The target was a VOC family protein from Thermodesulfobacteriota: MEDKPINKTPFSELHHISIVVRDIDKAVRFYESIGIGPFISYPPMKEYVKLNVPDEEGFYHLVIKCTKIGPIELQLIQPGKGESLYKDFLETKGEGVYHLGFVVDDIEKEVSTVKGMGFEIISSGRRENGSGFAYLDTAQKGGVTLLIRQSPPEK

The starting binder was a 125-residue nanobody: QVQLVESGGGSVQAGGSLRLSCAASGQTYSNHNRGWFRQAPGKEREGVAALRYLGRTTYYADSVKGRFTVSLDNAKNTVYLQMNSLKPEDTALYYCAAVSILKKVTLEPETYAYWGQGTQVTVSA

The two are predicted to dock like this:
Amino acid sequence: MEDKPINKTPFSELHHISIVVRDIDKAVRFYESIGIGPFISYPPMKEYVKLNVPDEEGFYHLVIKCTKIGPIELQLIQPGKGESLYKDFLETKGEGVYHLGFVVDDIEKEVSTVKGMGFEIISSGRRENGSGFAYLDTAQKGGVTLLIRQSPPEK
Amino acid sequence: QVQLVESGGGSVQAGGSLRLSCAASGQTYSNHNRGWFRQAPGKEREGVAALRYLGRTTYYADSVKGRFTVSLDNAKNTVYLQMNSLKPEDTALYYCAAVSILKKVTLEPETYAYWGQGTQVTVSA
């Protein structure tokens, strides 16, 4: 039969699932009570120095905590002071999964790839070393925002 | 990129209501802030109402606050302007506009990148 394998794409390796919540401490307590955890803080948001976001204050005030579930990271995100795409989601759609993140080796290459597929980058950020993320405009067509990310170099 | 088409204009007596529609099309229309503007004969184009991405926040000119309501139908990618308690001074050519979510939501025409052709609203005394 003609099950063709899907060619490797920027979406071949799922890295994380991000959930927007109103009260991150309450959500952490819930997940830990059922065996999901322990949660740790995401690295300092100030490491992202080149930003394409609606509001840099809003980006820097995001509270993000993470844990591993097998090979996948679960992120809880609480919007804070300022504006952010997370606050847009929370205030229009409520709590829930905001995006799925995929790891890529070279984010600049893969940004070009996804633009060639017809997607736009709705928000992005880069660290000084060039690692970072890019959000894609996939939610209206696919039901969820997809993100591609390049991990920082290991130290 | 984004194409905008207004509809729903027409003539109505003072005190009446009209609902304008602005359908958006194009590859990536969902990542824009939207606005309604108007231009009366002999006057400059002015902001009427604006709406942030996903309909989260709305903004209104003082002259229409309480009478006009902007809203979004995400499934149809259409923004509406419900105009109630219409007055003769609301007579104008009404335009919808769009701009990237990375830009401010304002009532200033110069901040918007994409524009429709306009739909006429005429309010008789």

Residues are numbered sequentially along each chain, without an antibody numbering scheme. The site comprised target helix residues L85, D88, T92, A139 and Q140, strand residues N52, I122 and S123, and loop residues V53, P54, G118, F119, E120 and D137. Initially, the binder's CDR1 lay against E120, I122 and D137, its CDR2 formed salt bridges around D88, and its CDR3 covered N52, V53 and L85. All structures and binding outcomes here were computed rather than measured. Each variant was built on, and compared with, the reference, meaning the best design up to that point.

With T28->S/N31->Y introduced into CDR1, the predicted affinity rose. T28 had rested against the target's E120 and D137, whereas serine hydrogen-bonded to both. The larger Y31 kept the contact with target I122 and also reached D137, which gained a hydrogen bond from binder Q27. Hydroxyl donors suit such an acidic patch, although neither mutation could be credited alone. Both were carried forward in the new reference.

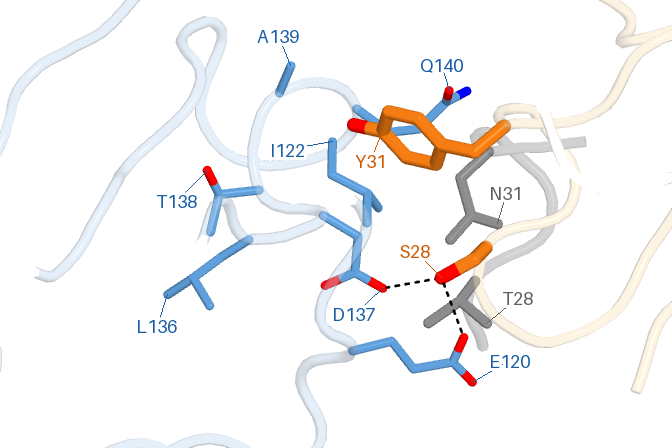
T28->S/N31->Y near target E120, I122 and D137, with old side chains gray, new ones orange and target residues blue. Throughout, dashed lines are the polar contacts of just the one model drawn; a bond that most other predictions lack is treated as absent in the text.

The binder carrying R52->N/Y53->H in CDR2 underperformed the reference in predicted binding. Neutral asparagine gave up the salt bridge to target D88, and the smaller histidine kept D88 but lost L85. Reduced charge pairing and hydrophobic cover may both have mattered. The pair was dropped.

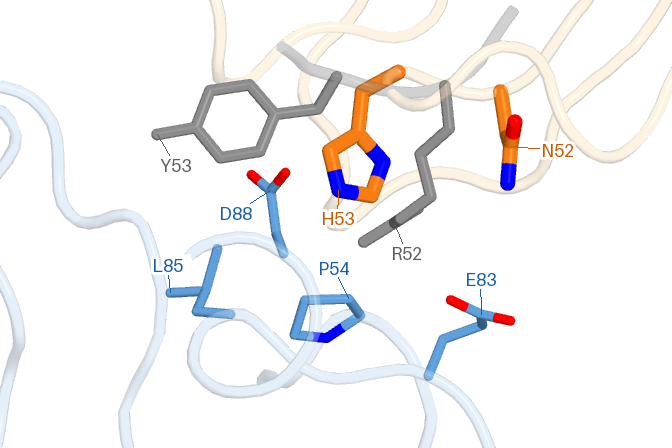
R52->N/Y53->H near target P54, E83, L85 and D88.

The binder bearing T57->K was predicted to engage the target more tightly than the reference did. Neither side chain at this CDR2 position made lasting contact. Elsewhere, binder S30 gained a backbone hydrogen bond to target Q140, and R52 no longer leaned against D88. Positive charge might suit the acidic surface facing CDR2, but any benefit appeared indirect. This variant became the reference.

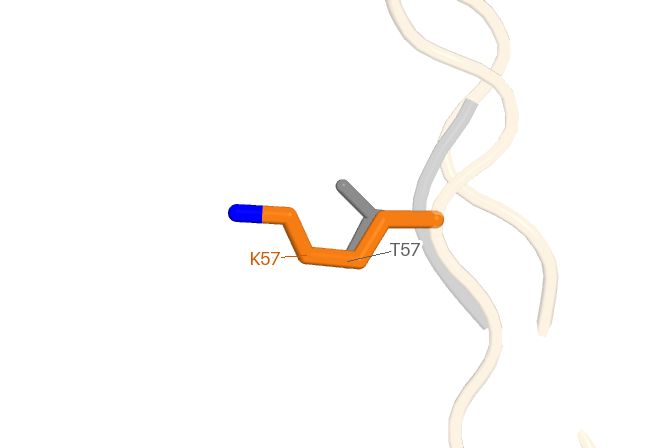
T57->K, with the old binder overlaid on the new pose and no target residue close enough to draw.

With S28->Y, the computed affinity fell. Serine had hydrogen-bonded to target D137, while tyrosine found no stable partner, and the S30 backbone bond to Q140 disappeared. The ring probably held its hydroxyl too far out to replace serine's. S28 was retained.

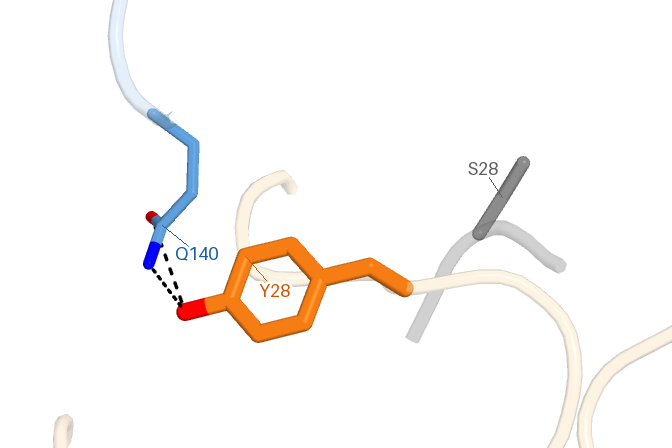
S28->Y near target Q140, with the old binder overlaid on the new pose.

The variant carrying I101->A in CDR3 roughly matched the reference in predicted binding. Isoleucine had sat against target L85, whereas alanine only grazed L85 and P54. This hydrophobic contact seemed dispensable on its own, but removing it offered no advantage, so I101 stayed.

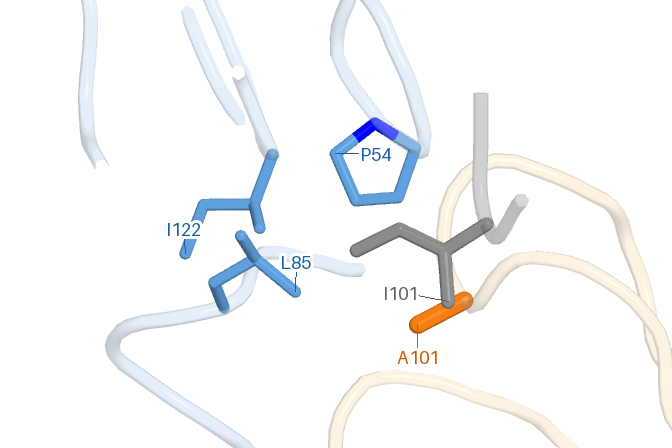
I101->A near target P54, L85 and I122.

The binder bearing R52->S was expected to hold the target less tightly than the reference. By this stage arginine only brushed target P54, and serine made no lasting contact. Binder Y53 gained a hydrogen bond to D88, while S30 lost its backbone bond to Q140. Arginine may have contributed more through its charge or its support of the loop than through direct contact, and it was kept.

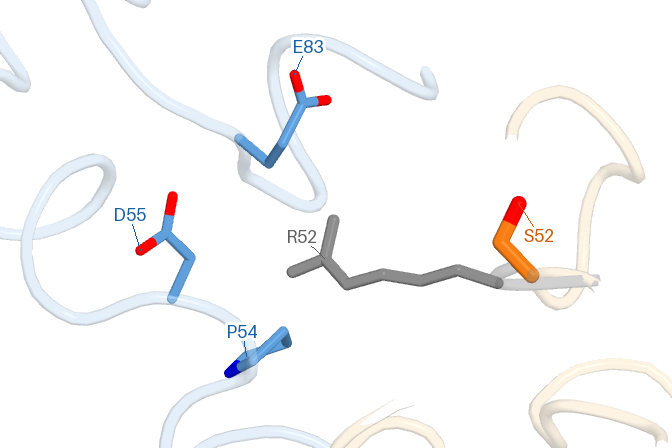
R52->S near target P54, D55 and E83.

With S30->R/I101->A introduced, the predicted affinity dropped. S30 had made backbone and side-chain hydrogen bonds with target Q140. Arginine instead formed a salt bridge with D88, while A101 lost the contact with L85. The new charge pair apparently did not compensate for the combined losses, and the variant was set aside.

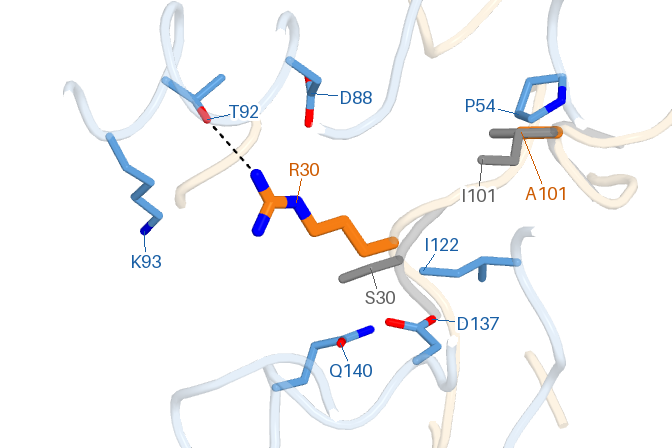
S30->R/I101->A near target P54, D88, D137 and Q140.

The design carrying L54->Y in CDR2 fell short of the reference in modelled binding. Leucine had only skimmed target D88, whereas tyrosine lay against T92 and K93. The S30 backbone bond to Q140 was again absent, so the ring may have been accommodated at some cost to the fit elsewhere. L54 remained.

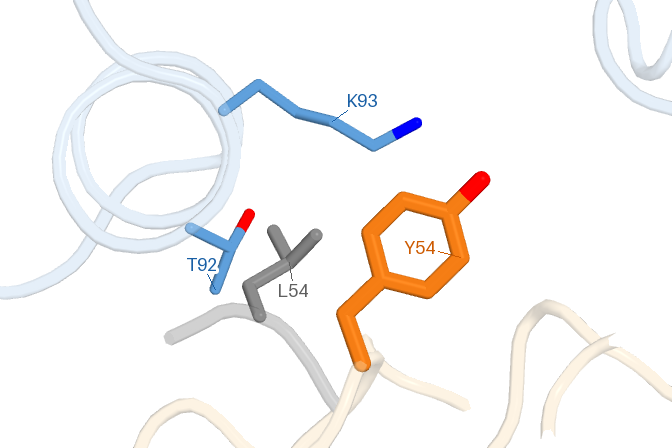
L54->Y near target T92 and K93, with the old binder overlaid on the new pose.

The binder bearing G26->A/I101->A was predicted to engage the target far less tightly than the reference. Position 26 in CDR1 stayed off the target, but Y29 no longer lay against Q140 and S30 lost its backbone bond there. A101 again only grazed P54 and L85. Because I101->A alone had been tolerated, the cost probably arose from G26->A or from the combination. Neither was adopted.

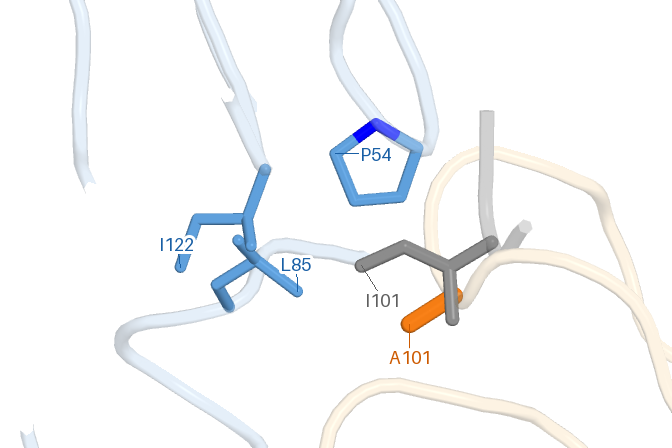
I101->A near target P54, L85 and I122.

With R52->K, the computed affinity fell sharply. Lysine rested against target E83 in place of arginine's light contact with P54, and the S30 backbone bond was lost. Positive charge alone was therefore unlikely to account for arginine's value. Its flat guanidinium group may have mattered, although the contacts did not explain so large a loss. R52 stayed.

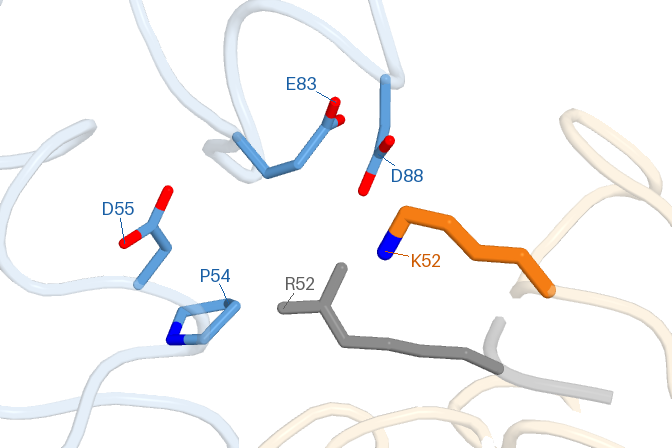
R52->K near target P54, D55, E83 and D88.

The variant carrying S30->R/A113->D was about level with the reference in predicted binding. R30 gave up the hydrogen bonds to target Q140 and only skimmed it and D137, while S28 lost its bond to D137. Position 113 in CDR3 stayed clear of the target, but binder Y114 gained a hydrogen bond to E120 and Q27 met F119. These gains may have offset the losses. The reference was unchanged.

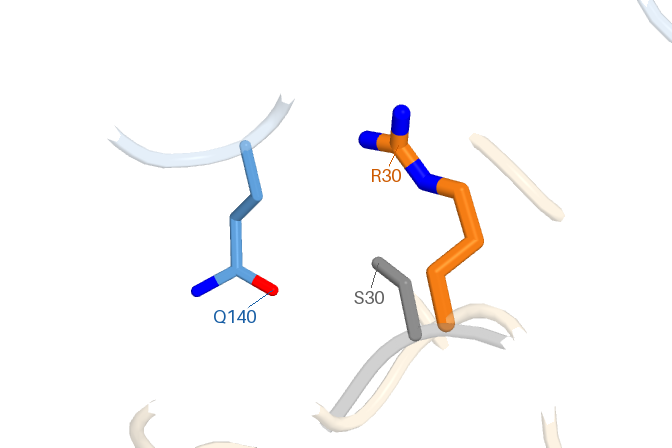
S30->R near target Q140.

The binder bearing G26->A/R34->Y in CDR1 was expected to bind about as tightly as the reference. Unlike glycine, A26 touched target Q140, while neither residue at position 34 engaged the target. Contacts from S28, Y29 and S30 were lost, but Q27 reached D137 and L54 reached E83. Alanine at position 26 thus seemed tolerable in some combinations. The pair was not kept.

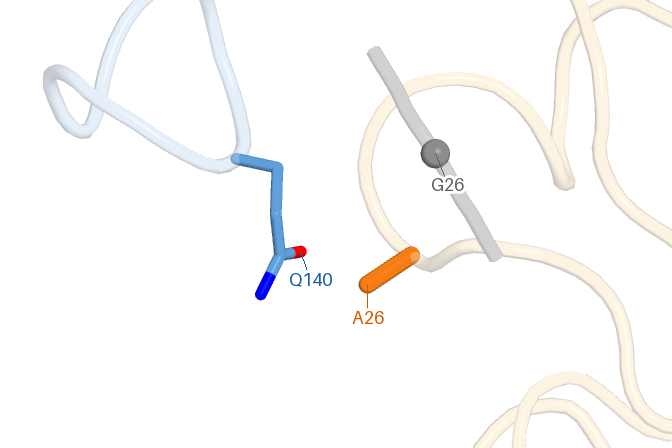
G26->A near target Q140, with the old binder overlaid on the new pose.

With L54->E/L102->E introduced, the predicted affinity dropped steeply, and the binder could not be placed reliably on the target. L54 had been close to the target's acidic D88, and L102 had covered N52, V53 and P54. Glutamates could plausibly have been repelled at the first site and poorly solvated at the second, but their effects could not be separated. Both leucines were retained.

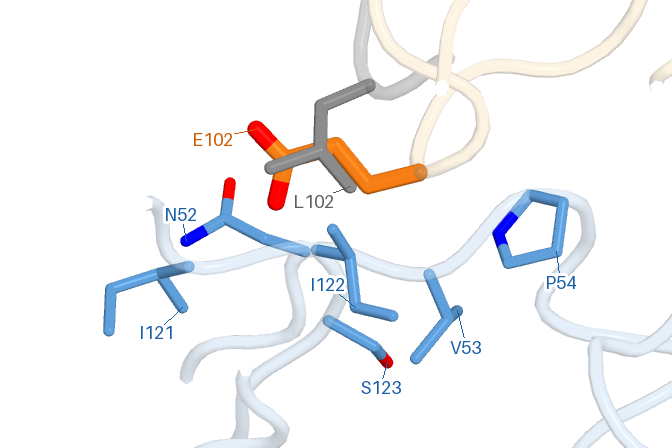
L102->E near target N52, V53, P54 and I122.

The design carrying Y29->W/R52->E underperformed the reference in computed binding. Tryptophan still lay against target Q140 and hydrogen-bonded to it, although the backbone bonds from positions 29 and 30 were gone. E52 made no lasting contact. The result fitted the earlier losses on replacing R52, but a cost from tryptophan could not be excluded. The pair was discarded.

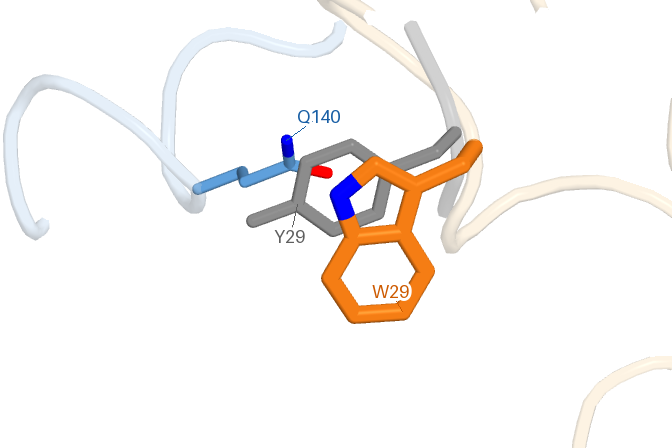
Y29->W near target Q140.

The binder bearing L102->G was predicted to engage the target less tightly than the reference. Glycine only grazed target N52, V53 and P54, which leucine had covered, and binder Y31 lost D137 while gaining A139. Removing the side chain probably left a largely nonpolar patch uncovered and loosened CDR3. L102 stayed.

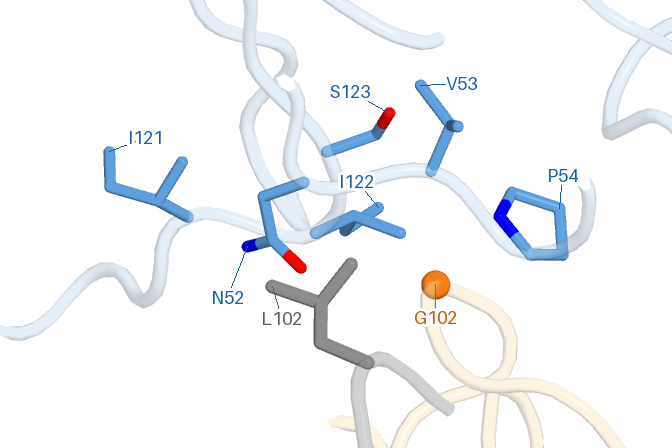
L102->G near target N52, V53, P54 and I122.

With A113->D alone, the predicted affinity held roughly steady. Neither alanine nor aspartate contacted the target, which probably explained why the added charge mattered little. The mutation was not adopted.

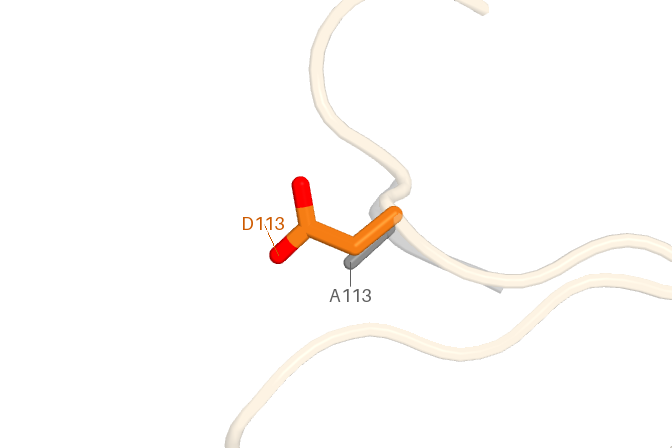
A113->D, with the old binder overlaid on the new pose and no target residue close enough to draw.

The best design overall carried T28->S/N31->Y/T57->K. It was predicted to bind far better than the starting nanobody, although confidence in its modelled interface was only moderate.

Its sequence was: QVQLVESGGGSVQAGGSLRLSCAASGQSYSYHNRGWFRQAPGKEREGVAALRYLGRKTYYADSVKGRFTVSLDNAKNTVYLQMNSLKPEDTALYYCAAVSILKKVTLEPETYAYWGQGTQVTVSA

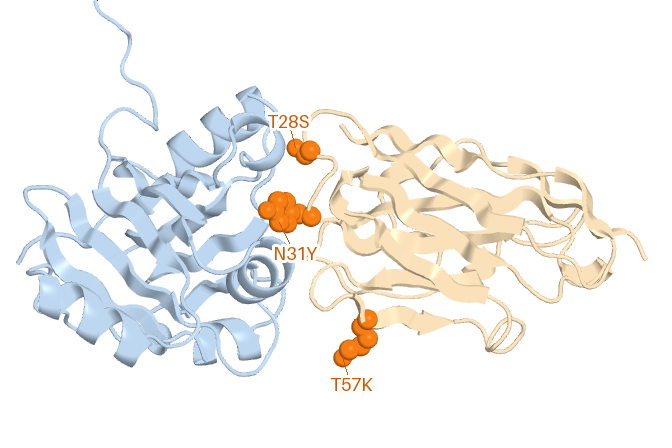
The final complex, with the target pale blue, the binder pale orange and the side chains that differ from the start shown as orange spheres.

For this target, the predictions favored a CDR1 with a small hydroxyl side chain at position 28 for target D137, an aromatic at 31 over I122 and D137, and Y29 and S30 hydrogen-bonding to Q140. In CDR2, Y53 and the positive R56 engaged target D88, while arginine at 52 and lysine at 57 were preferred despite little or no direct contact. In CDR3, the hydrophobic bulk of L102 over target N52, V53 and P54 mattered more than that of I101 against L85.

The predictions disfavored tyrosine at binder positions 28 and 54, glycine at 102, glutamates at 54 and 102 together, and every tested variant that replaced R52, even with lysine. Alanine at 101 was tolerated alone but was better avoided alongside G26->A or S30->R.